# Design review: a nanobody against an HTH HARE-type domain-containing protein

The target was an HTH HARE-type domain-containing protein from Phycisphaerales.

Target sequence: MSRALVRVSYQDLVAEMRRRQRSVGALEAKRAKLLKQLRELDRTIKTLAGKGTGAPSARGGGRAKNAMTLTQALEKVLSNKTMTVTDAADAVKDAGYRTNSNNFRTQVNIALIKSGKFKRVGRGQYTVK

Starting nanobody, numbered sequentially along the chain: QVKLEESGGGSVQAGGSLRLSCAASGHLYNLIGMGWFRQVPGKEREGVARIGRKYGITWYADSVRDRFTISQDNAKNTVYLQMNSLKLEDTAIYYCTLEFRDEFVPGGYYDVWGQGTQVTVSS

In silico complex, binder last:
Amino acid sequence: MSRALVRVSYQDLVAEMRRRQRSVGALEAKRAKLLKQLRELDRTIKTLAGKGTGAPSARGGGRAKNAMTLTQALEKVLSNKTMTVTDAADAVKDAGYRTNSNNFRTQVNIALIKSGKFKRVGRGQYTVK
Amino acid sequence: QVKLEESGGGSVQAGGSLRLSCAASGHLYNLIGMGWFRQVPGKEREGVARIGRKYGITWYADSVRDRFTISQDNAKNTVYLQMNSLKLEDTAIYYCTLEFRDEFVPGGYYDVWGQGTQVTVSS
Repeated sequence: MSRALVRVSYQDLVAEMRRRQRSVGALEAKRAKLLKQLRELDRTIKTLAGKGTGAPSARGGGRAKNAMTLTQALEKVLSNKTMTVTDAADAVKDAGYRTNSNNFRTQVNIALIKSGKFKRVGRGQYTVK
Repeated sequence: QVKLEESGGGSVQAGGSLRLSCAASGHLYNLIGMGWFRQVPGKEREGVARIGRKYGITWYADSVRDRFTISQDNAKNTVYLQMNSLKLEDTAIYYCTLEFRDEFVPGGYYDVWGQGTQVTVSS
């Protein structure tokens, strides 16, 4: 199977970029509308759950206050265990640590290195001192 | 949609034991944790116990920490709460809760709650 050699002009690349930008904008608008609808559903579900109805319920957003600091959660999940930064980030979330951070893995990495409570025991792997 | 089947509640004398079960079905692939809250009428709901789905890491309220044990059977999507050495203050409605990661709200979470199971502890 032969591929035709295609020359892509600068104008063609710019036109494609502009189409993609418009598409991203439309998706962002749709996302905002869906988030509004989700908040309305959360209010309804909260009302039904508060009345003890038979329907399963959901509550909005990850706003629950953490019972532990990140360092404390890391100490818990790494007790007698060795994990990478990525696995430790997953494990603290599994332990109930809630975060809305886009850079949570980086926050975990900093805590593992700078808190003084963890040691590196292999390539990218940590445990409690 | 998500469904919950709660069982195991009832009446018991102080010092006794009960085991709660909660079986989940339906759309579960964003499920990250399972557990129980309880509510005494006229008071706010309080967390009792939670278990993380991936690693099985547990959390307990201080008031139940050495008396209650949470466990899970992920093949059956079922969570269990073994309640030992029950006290009068454990009397409450116990709600199975499922915790989900929200794909559409960055950093968002939501919970699905069961109907509740009455636990009554008498002297």

All structures and binding outcomes described here were predicted by computer, and none was measured.

## 1. E103R/G107S

The E103R/G107S mutation was predicted to boost affinity over the starting design, and both swaps were kept. In the binder's CDR3, neither Glu103 nor Arg103 made a steady target contact. Gly107 had grazed target Thr99 and Asn100, while Ser107 grazed only Asn100. The pose shifted, but these faint contacts did not explain the gain.

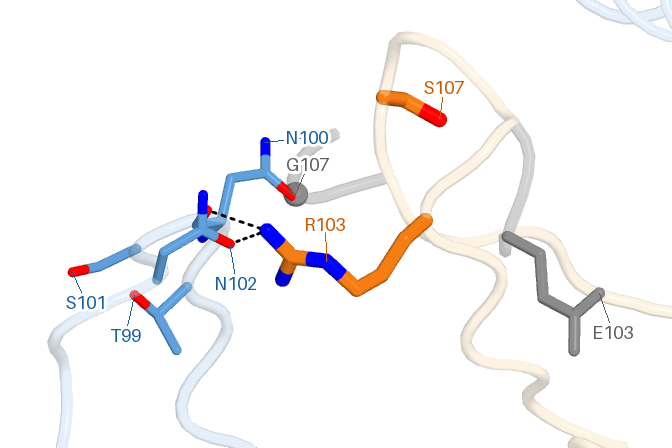
G107S and E103R near target Thr99 to Asn102, with the old binder laid onto the new pose, old side chains gray, new ones orange and target residues blue. Here and below, any dashes link polar atoms that lie close in one sampled model; the discussion ignores those that don't recur across predictions.

## 2. I57R/R103K

I57R/R103K left the binder's predicted hold far looser than that of the best design so far, and was dropped. In CDR2, Ile57 had rested against target Val77, Ala91 and Ala95, with a backbone hydrogen bond to Asp94. The mutant could not be placed reliably. Since binder Arg103 had no steady contact to lose, the likelier cause was putting a charge on that nonpolar patch.

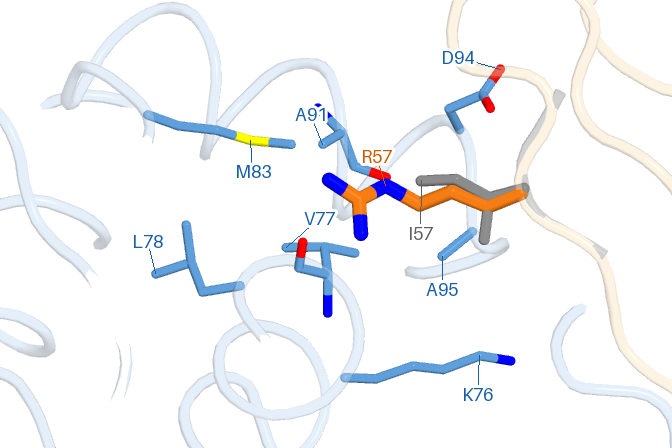
I57R laid onto the earlier pose, near target Val77, Ala91, Asp94 and Ala95.

## 3. W59T/P106L/Y109W

The modelled interface of W59T/P106L/Y109W was about as good as that of the best design so far, and the swaps were not kept. Binder Leu106 reached target Arg39 and Asp42, and binder Trp109 lay across Arg98, Thr99 and Asn100, while position 59 stayed marginal. Other contacts formed as the pose moved, but the hydrogen bond from binder Tyr109 to target Thr99 disappeared, as did the salt bridge from binder Lys54 to target Asp90. Gains and losses may have cancelled.

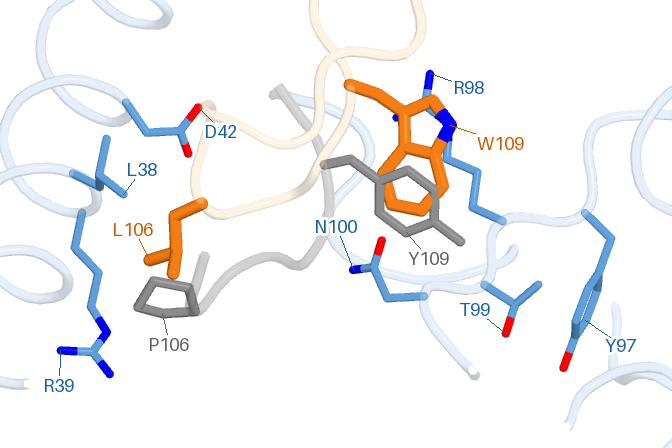
Y109W and P106L with target Arg39, Asp42, Arg98, Thr99 and Asn100.

## 4. Y55K/Y109E

The Y55K/Y109E mutation severely compromised predicted affinity and was discarded. Binder Tyr55 had covered target Asp90, Ala91 and Asp94, and binder Tyr109 had leaned on target Arg98. The new charges looked complementary to those sites, yet no dependable pose emerged. Opposite charge apparently could not replace aromatic packing at one or both positions.

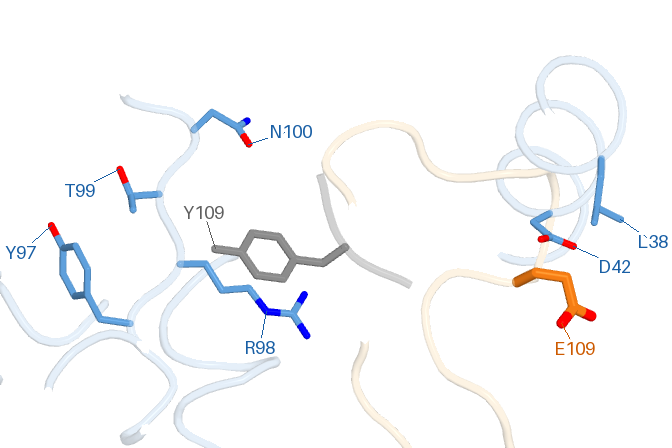
Y109E laid onto the earlier pose, near target Tyr97, Arg98, Thr99 and Asn100.

## 5. V105Y/Y110L

V105Y/Y110L tightened the binder's predicted hold and became the best design so far. Neither CDR3 position had made a steady contact before, and afterward only Leu110 brushed the target, at Asp42. In the shifted pose, binder Ile57 also packed against target Asp94. The benefit may have come indirectly from how the binder sat, and could not be assigned to either swap.

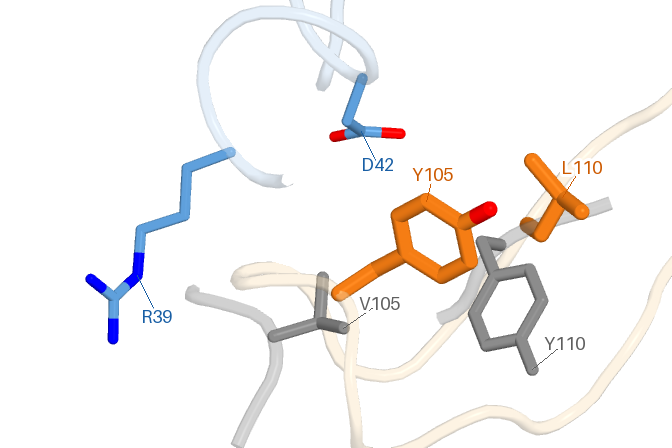
Y110L and V105Y with target Arg39 and Asp42.

## 6. Y55W

With Y55W, the computed interface was roughly equal to that of the best design so far, so tyrosine stayed. The larger CDR2 ring retained the contacts with target Asp90, Ala91 and Asp94 and extended to Met83 and Asp87. The backbone hydrogen bond to Asp94 also survived. The site had room for tryptophan, but wider coverage brought no evident advantage.

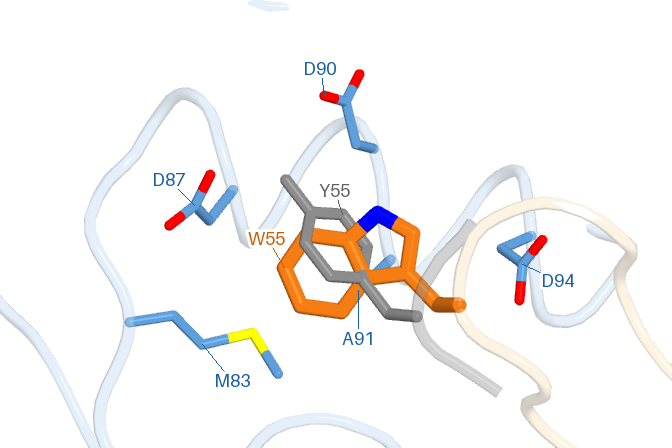
Y55W with target Met83, Asp87, Asp90, Ala91 and Asp94.

## 7. S107G

The S107G reversion left predicted affinity about the same, and serine was retained. Either residue at this CDR3 position hydrogen-bonded to target Asn100 through its backbone, which requires no side chain. This hinted that E103R had mattered more in the first mutant, although the surrounding loop had changed since then.

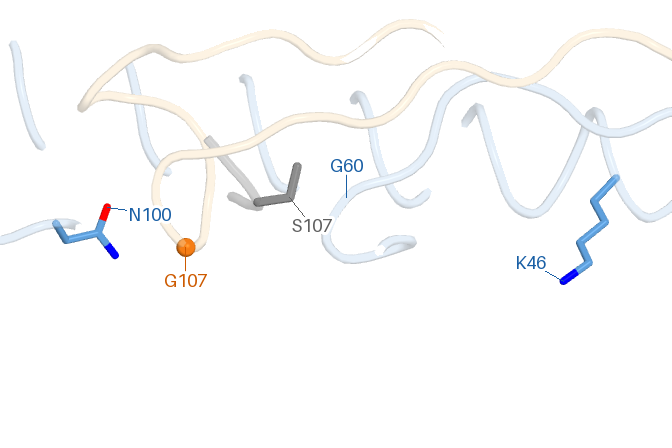
S107G with target Lys46, Gly60 and Asn100.

## 8. I57E

I57E made the predicted hold far looser and was rejected. Binder Ile57 had nestled among target Val77, Ala91, Asp94 and Ala95, whereas the mutant found no convincing pose. A carboxylate there would probably lose its surrounding water and face repulsion from Asp94. Taken with the earlier arginine mutant, this single swap suggested that the patch disfavored charge of either sign.

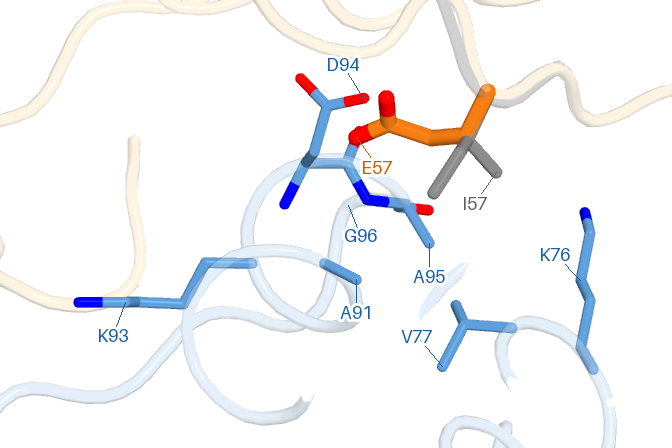
I57E laid onto the earlier pose, near target Val77, Ala91, Asp94 and Ala95.

## 9. Y55V/F104G

The predicted interface of Y55V/F104G was worse than that of the best design so far, and neither swap was kept. Binder Val55 held on to target Asp94 but no longer reached Asp90 or Ala91. In CDR3, Gly104 gave up the packing of Phe104 against target Leu35, and binder Thr58 lost its backbone hydrogen bond to target Lys76 as the pose moved. Removing either ring could have caused the decline.

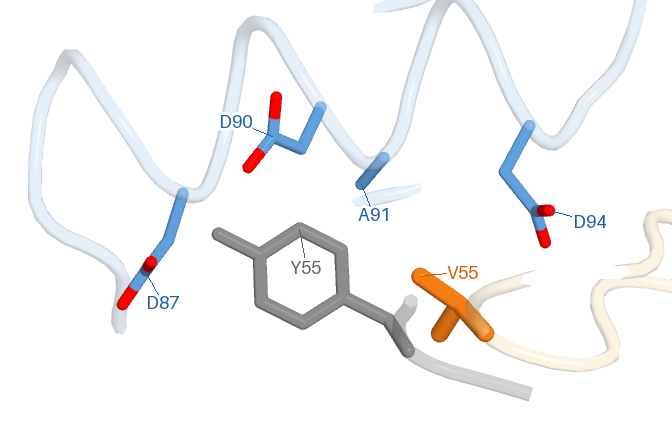
Y55V with target Asp87, Asp90, Ala91 and Asp94.

## 10. R103E/Y105I

The R103E/Y105I mutation was predicted to compromise affinity and was set aside. Neither CDR3 position engaged the target steadily before or after, so direct contacts offered no explanation. The pose did shift, leaving loop shape or longer-range charge effects as possibilities.

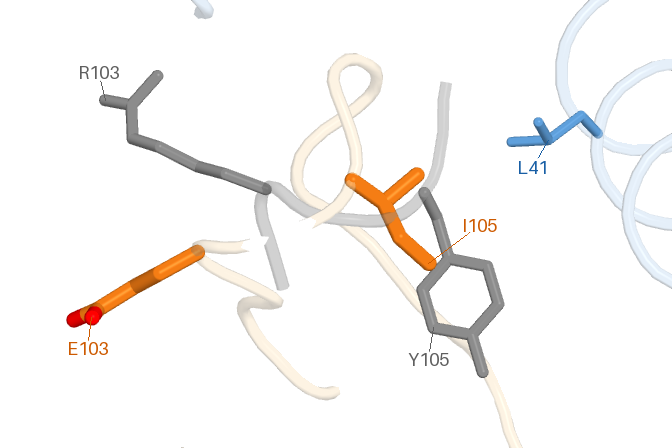
Y105I and R103E with target Leu41, the old binder laid onto the new pose.

## 11. Y55W/I57F/W59N

Y55W/I57F/W59N left the modelled hold tighter, and all three CDR2 swaps were carried forward. Trp55 reached target Met83 and Asp87 while giving up Asp90, and Phe57 occupied the same patch as isoleucine. Where Trp59 had only skimmed target Lys76, Asn59 hydrogen-bonded to the backbone of Ala95.

In the new pose, binder Val112 met target Pro56, and framework Trp113 paired backbones with target Ser57, although binder Glu99 lost its packing and salt bridge with target Arg98. Y55W alone had been neutral, so the gain presumably needed at least one of the other swaps.

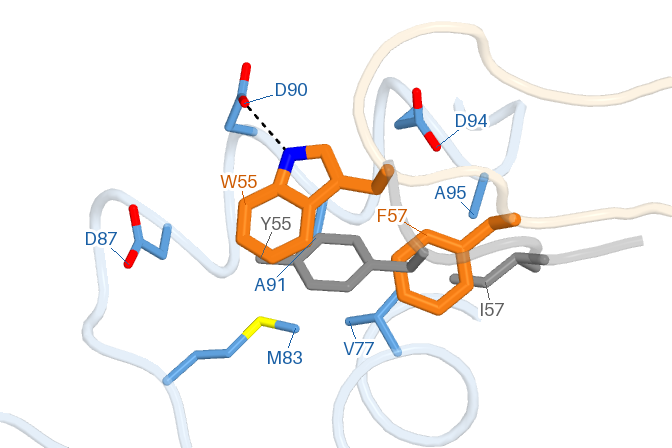
I57F and Y55W with target Val77, Met83, Asp87, Ala91, Asp94 and Ala95.

## 12. R103E/Y105I

Repeated on the new best design so far, R103E/Y105I again gave a poorer predicted interface and was dropped. Binder Glu103 lacked arginine's light contact with target Asn100 and Asn102. Binder Tyr105 had packed against target Gly60, whereas Ile105 merely brushed Gly60 and Leu35. The binder also lost its new packing on target Pro56 and backbone pairing with Ser57, suggesting that the effect spread along CDR3.

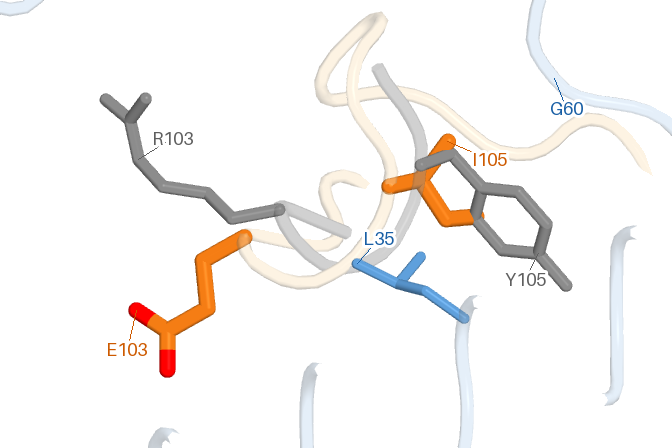
Y105I and R103E with target Leu35 and Gly60, the old binder laid onto the new pose.

## 13. F57S/V112E

The F57S/V112E mutation sharply reduced expected affinity and was discarded. It replaced two nonpolar binder residues, Phe57 on the target's Val77 patch and Val112 on its Pro56, with a small polar residue and an acid. No reliable pose remained. The result fitted a need for hydrophobic bulk at position 57, though V112E may have contributed.

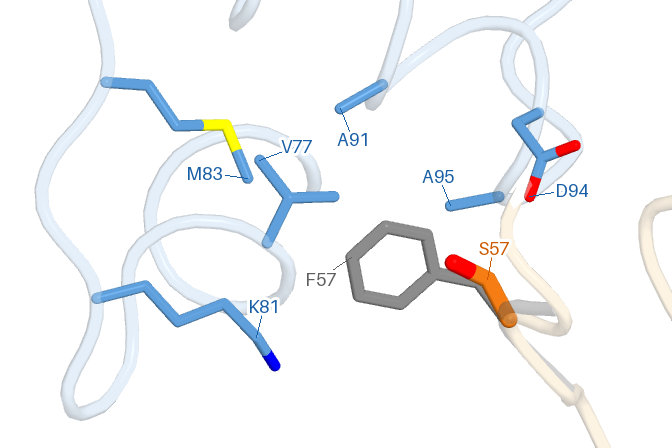
F57S laid onto the earlier pose, near target Val77, Ala91, Asp94 and Ala95.

## 14. G108W

G108W loosened the predicted hold greatly, so glycine stayed. Binder Gly108 had just reached target Asn100, and tryptophan found no steady partner. In the altered pose, binder Arg101 lost its hydrogen bond to the target's Thr99 backbone and approached the like-charged Lys93, while binder Trp113 stopped packing against target Ser57. CDR3 probably needed glycine's small size or backbone freedom here.

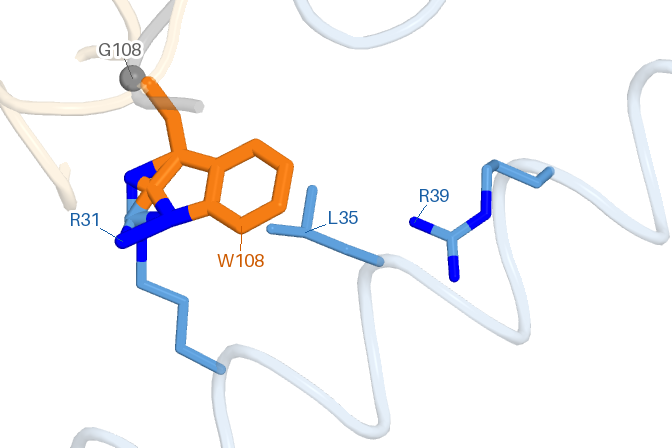
G108W with target Arg31, Leu35 and Arg39, the old binder laid onto the new pose.

## 15. D102E/L110P

The computed interface of D102E/L110P was far worse than that of the best design so far, and the pair was rejected. Binder position 102 had no steady contact either way, and Pro110 lost leucine's glancing contact with target Ala58, Arg59 and Gly60. Binder Tyr109 also came off target Arg98, and binder Arg101 lost its bond to Thr99. Proline may have distorted CDR3 by restricting its backbone, but it was not tested alone.

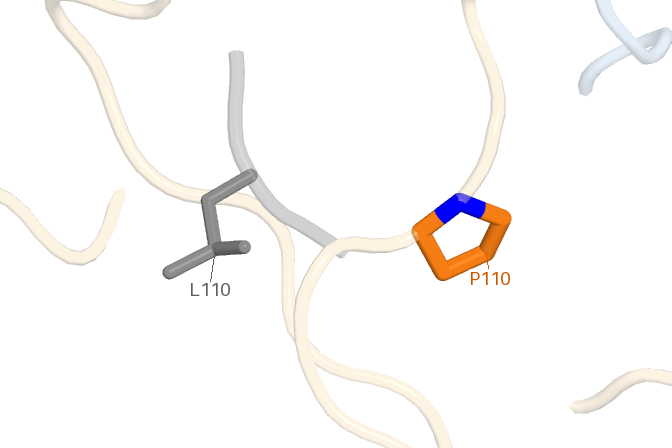
L110P, with the old binder laid onto the new pose and no target residue close enough to draw.

## 16. Y105F/D111G

The Y105F/D111G mutation was predicted to compromise affinity severely and was not kept. Binder Asp111 had formed a salt bridge with target Arg98 and a backbone-to-backbone hydrogen bond with Arg59, while binder Tyr105 had rested on target Gly60. The mutant had no trustworthy pose. Losing the acid and loosening the backbone seemed a likelier cause than losing tyrosine's hydroxyl, though the swaps were not separated.

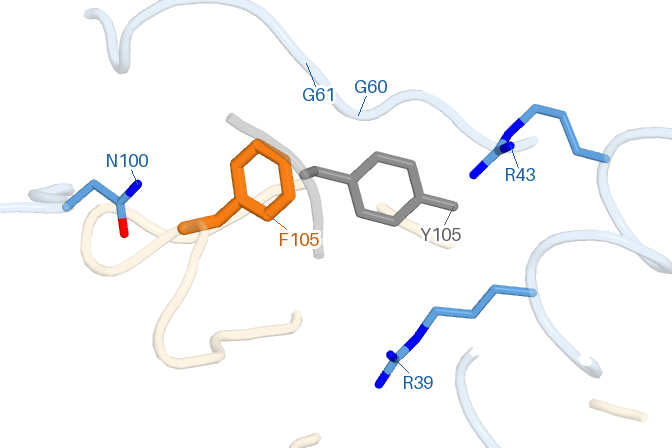
Y105F laid onto the earlier pose, near target Arg39, Arg43, Gly60, Gly61 and Asn100.

## 17. I32V

I32V left the predicted hold tighter than that of the best design so far, and was kept. This CDR1 residue only grazed target Asp94 before and after. Elsewhere, binder Arg103 gained packing and a backbone hydrogen bond with target Asn100, plus a hydrogen bond to Asn102, while binder Tyr109 lost its bond to target Thr99. The smaller side chain may have let CDR3 settle differently.

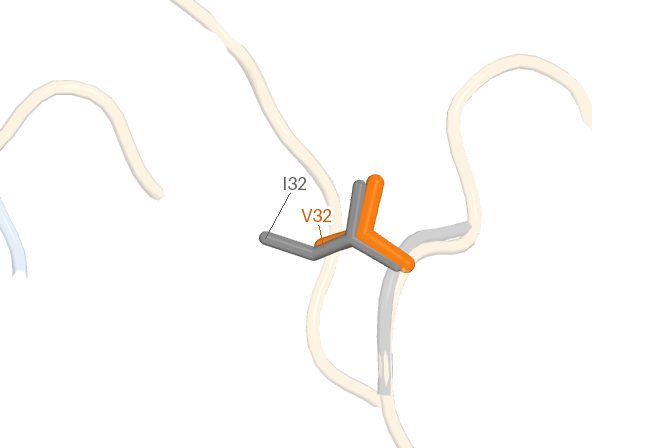
I32V, with the old binder laid onto the new pose and no target residue close enough to draw.

## The final design

The best design overall came from mutant 17 and carried I32V/Y55W/I57F/W59N/E103R/V105Y/G107S/Y110L. Its modelled interface was confident, and it was predicted to bind far better than the start.

Final sequence: QVKLEESGGGSVQAGGSLRLSCAASGHLYNLVGMGWFRQVPGKEREGVARIGRKWGFTNYADSVRDRFTISQDNAKNTVYLQMNSLKLEDTAIYYCTLEFRDRFYPSGYLDVWGQGTQVTVSS

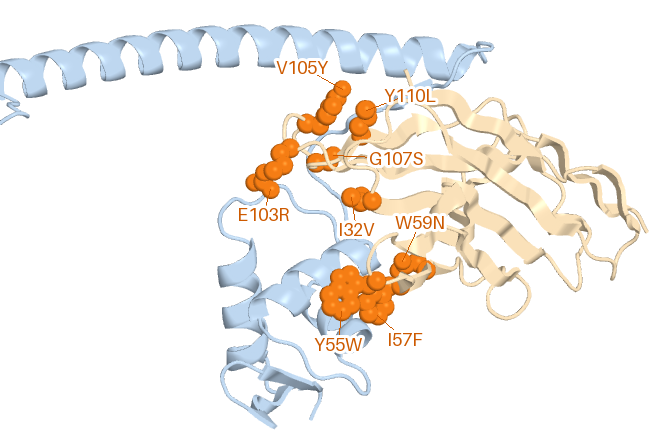
The whole final complex, with the target pale blue, the binder pale orange and side chains that differ from the start as orange spheres.

## What this target wants from a binder

The predictions favored a CDR2 anchored on the target helix bearing Asp94, which took backbone hydrogen bonds from binder residues 53 to 57. Position 57 did best with a sizeable hydrophobe, isoleucine or phenylalanine, against target Val77, Ala91 and Ala95, and position 55 with tyrosine or tryptophan. Binder Lys54 paired with target Asp90, and binder Asn59 bonded to the target's Ala95 backbone, though neither was tested alone.

The favored CDR3 placed an acid at 111 and an aromatic ring at 109 against target Arg98, with Phe104 on target Leu35 and Leu38. Binder residues 110 to 113 ran alongside target Pro56 to Arg59. In the binder, Arg103 with Tyr105 was preferred to glutamate with isoleucine, position 107 accepted serine or glycine, and valine outperformed isoleucine at CDR1 position 32.

The predictions argued most directly against an acid at binder position 57 and tryptophan at 108. Combined swaps also cautioned against arginine or serine at 57, losing the rings at 55, 104 or 109, proline at 110, glycine at 111 and glutamate at 112. Added contacts did not always improve predicted binding, and residues with little target contact sometimes changed it greatly.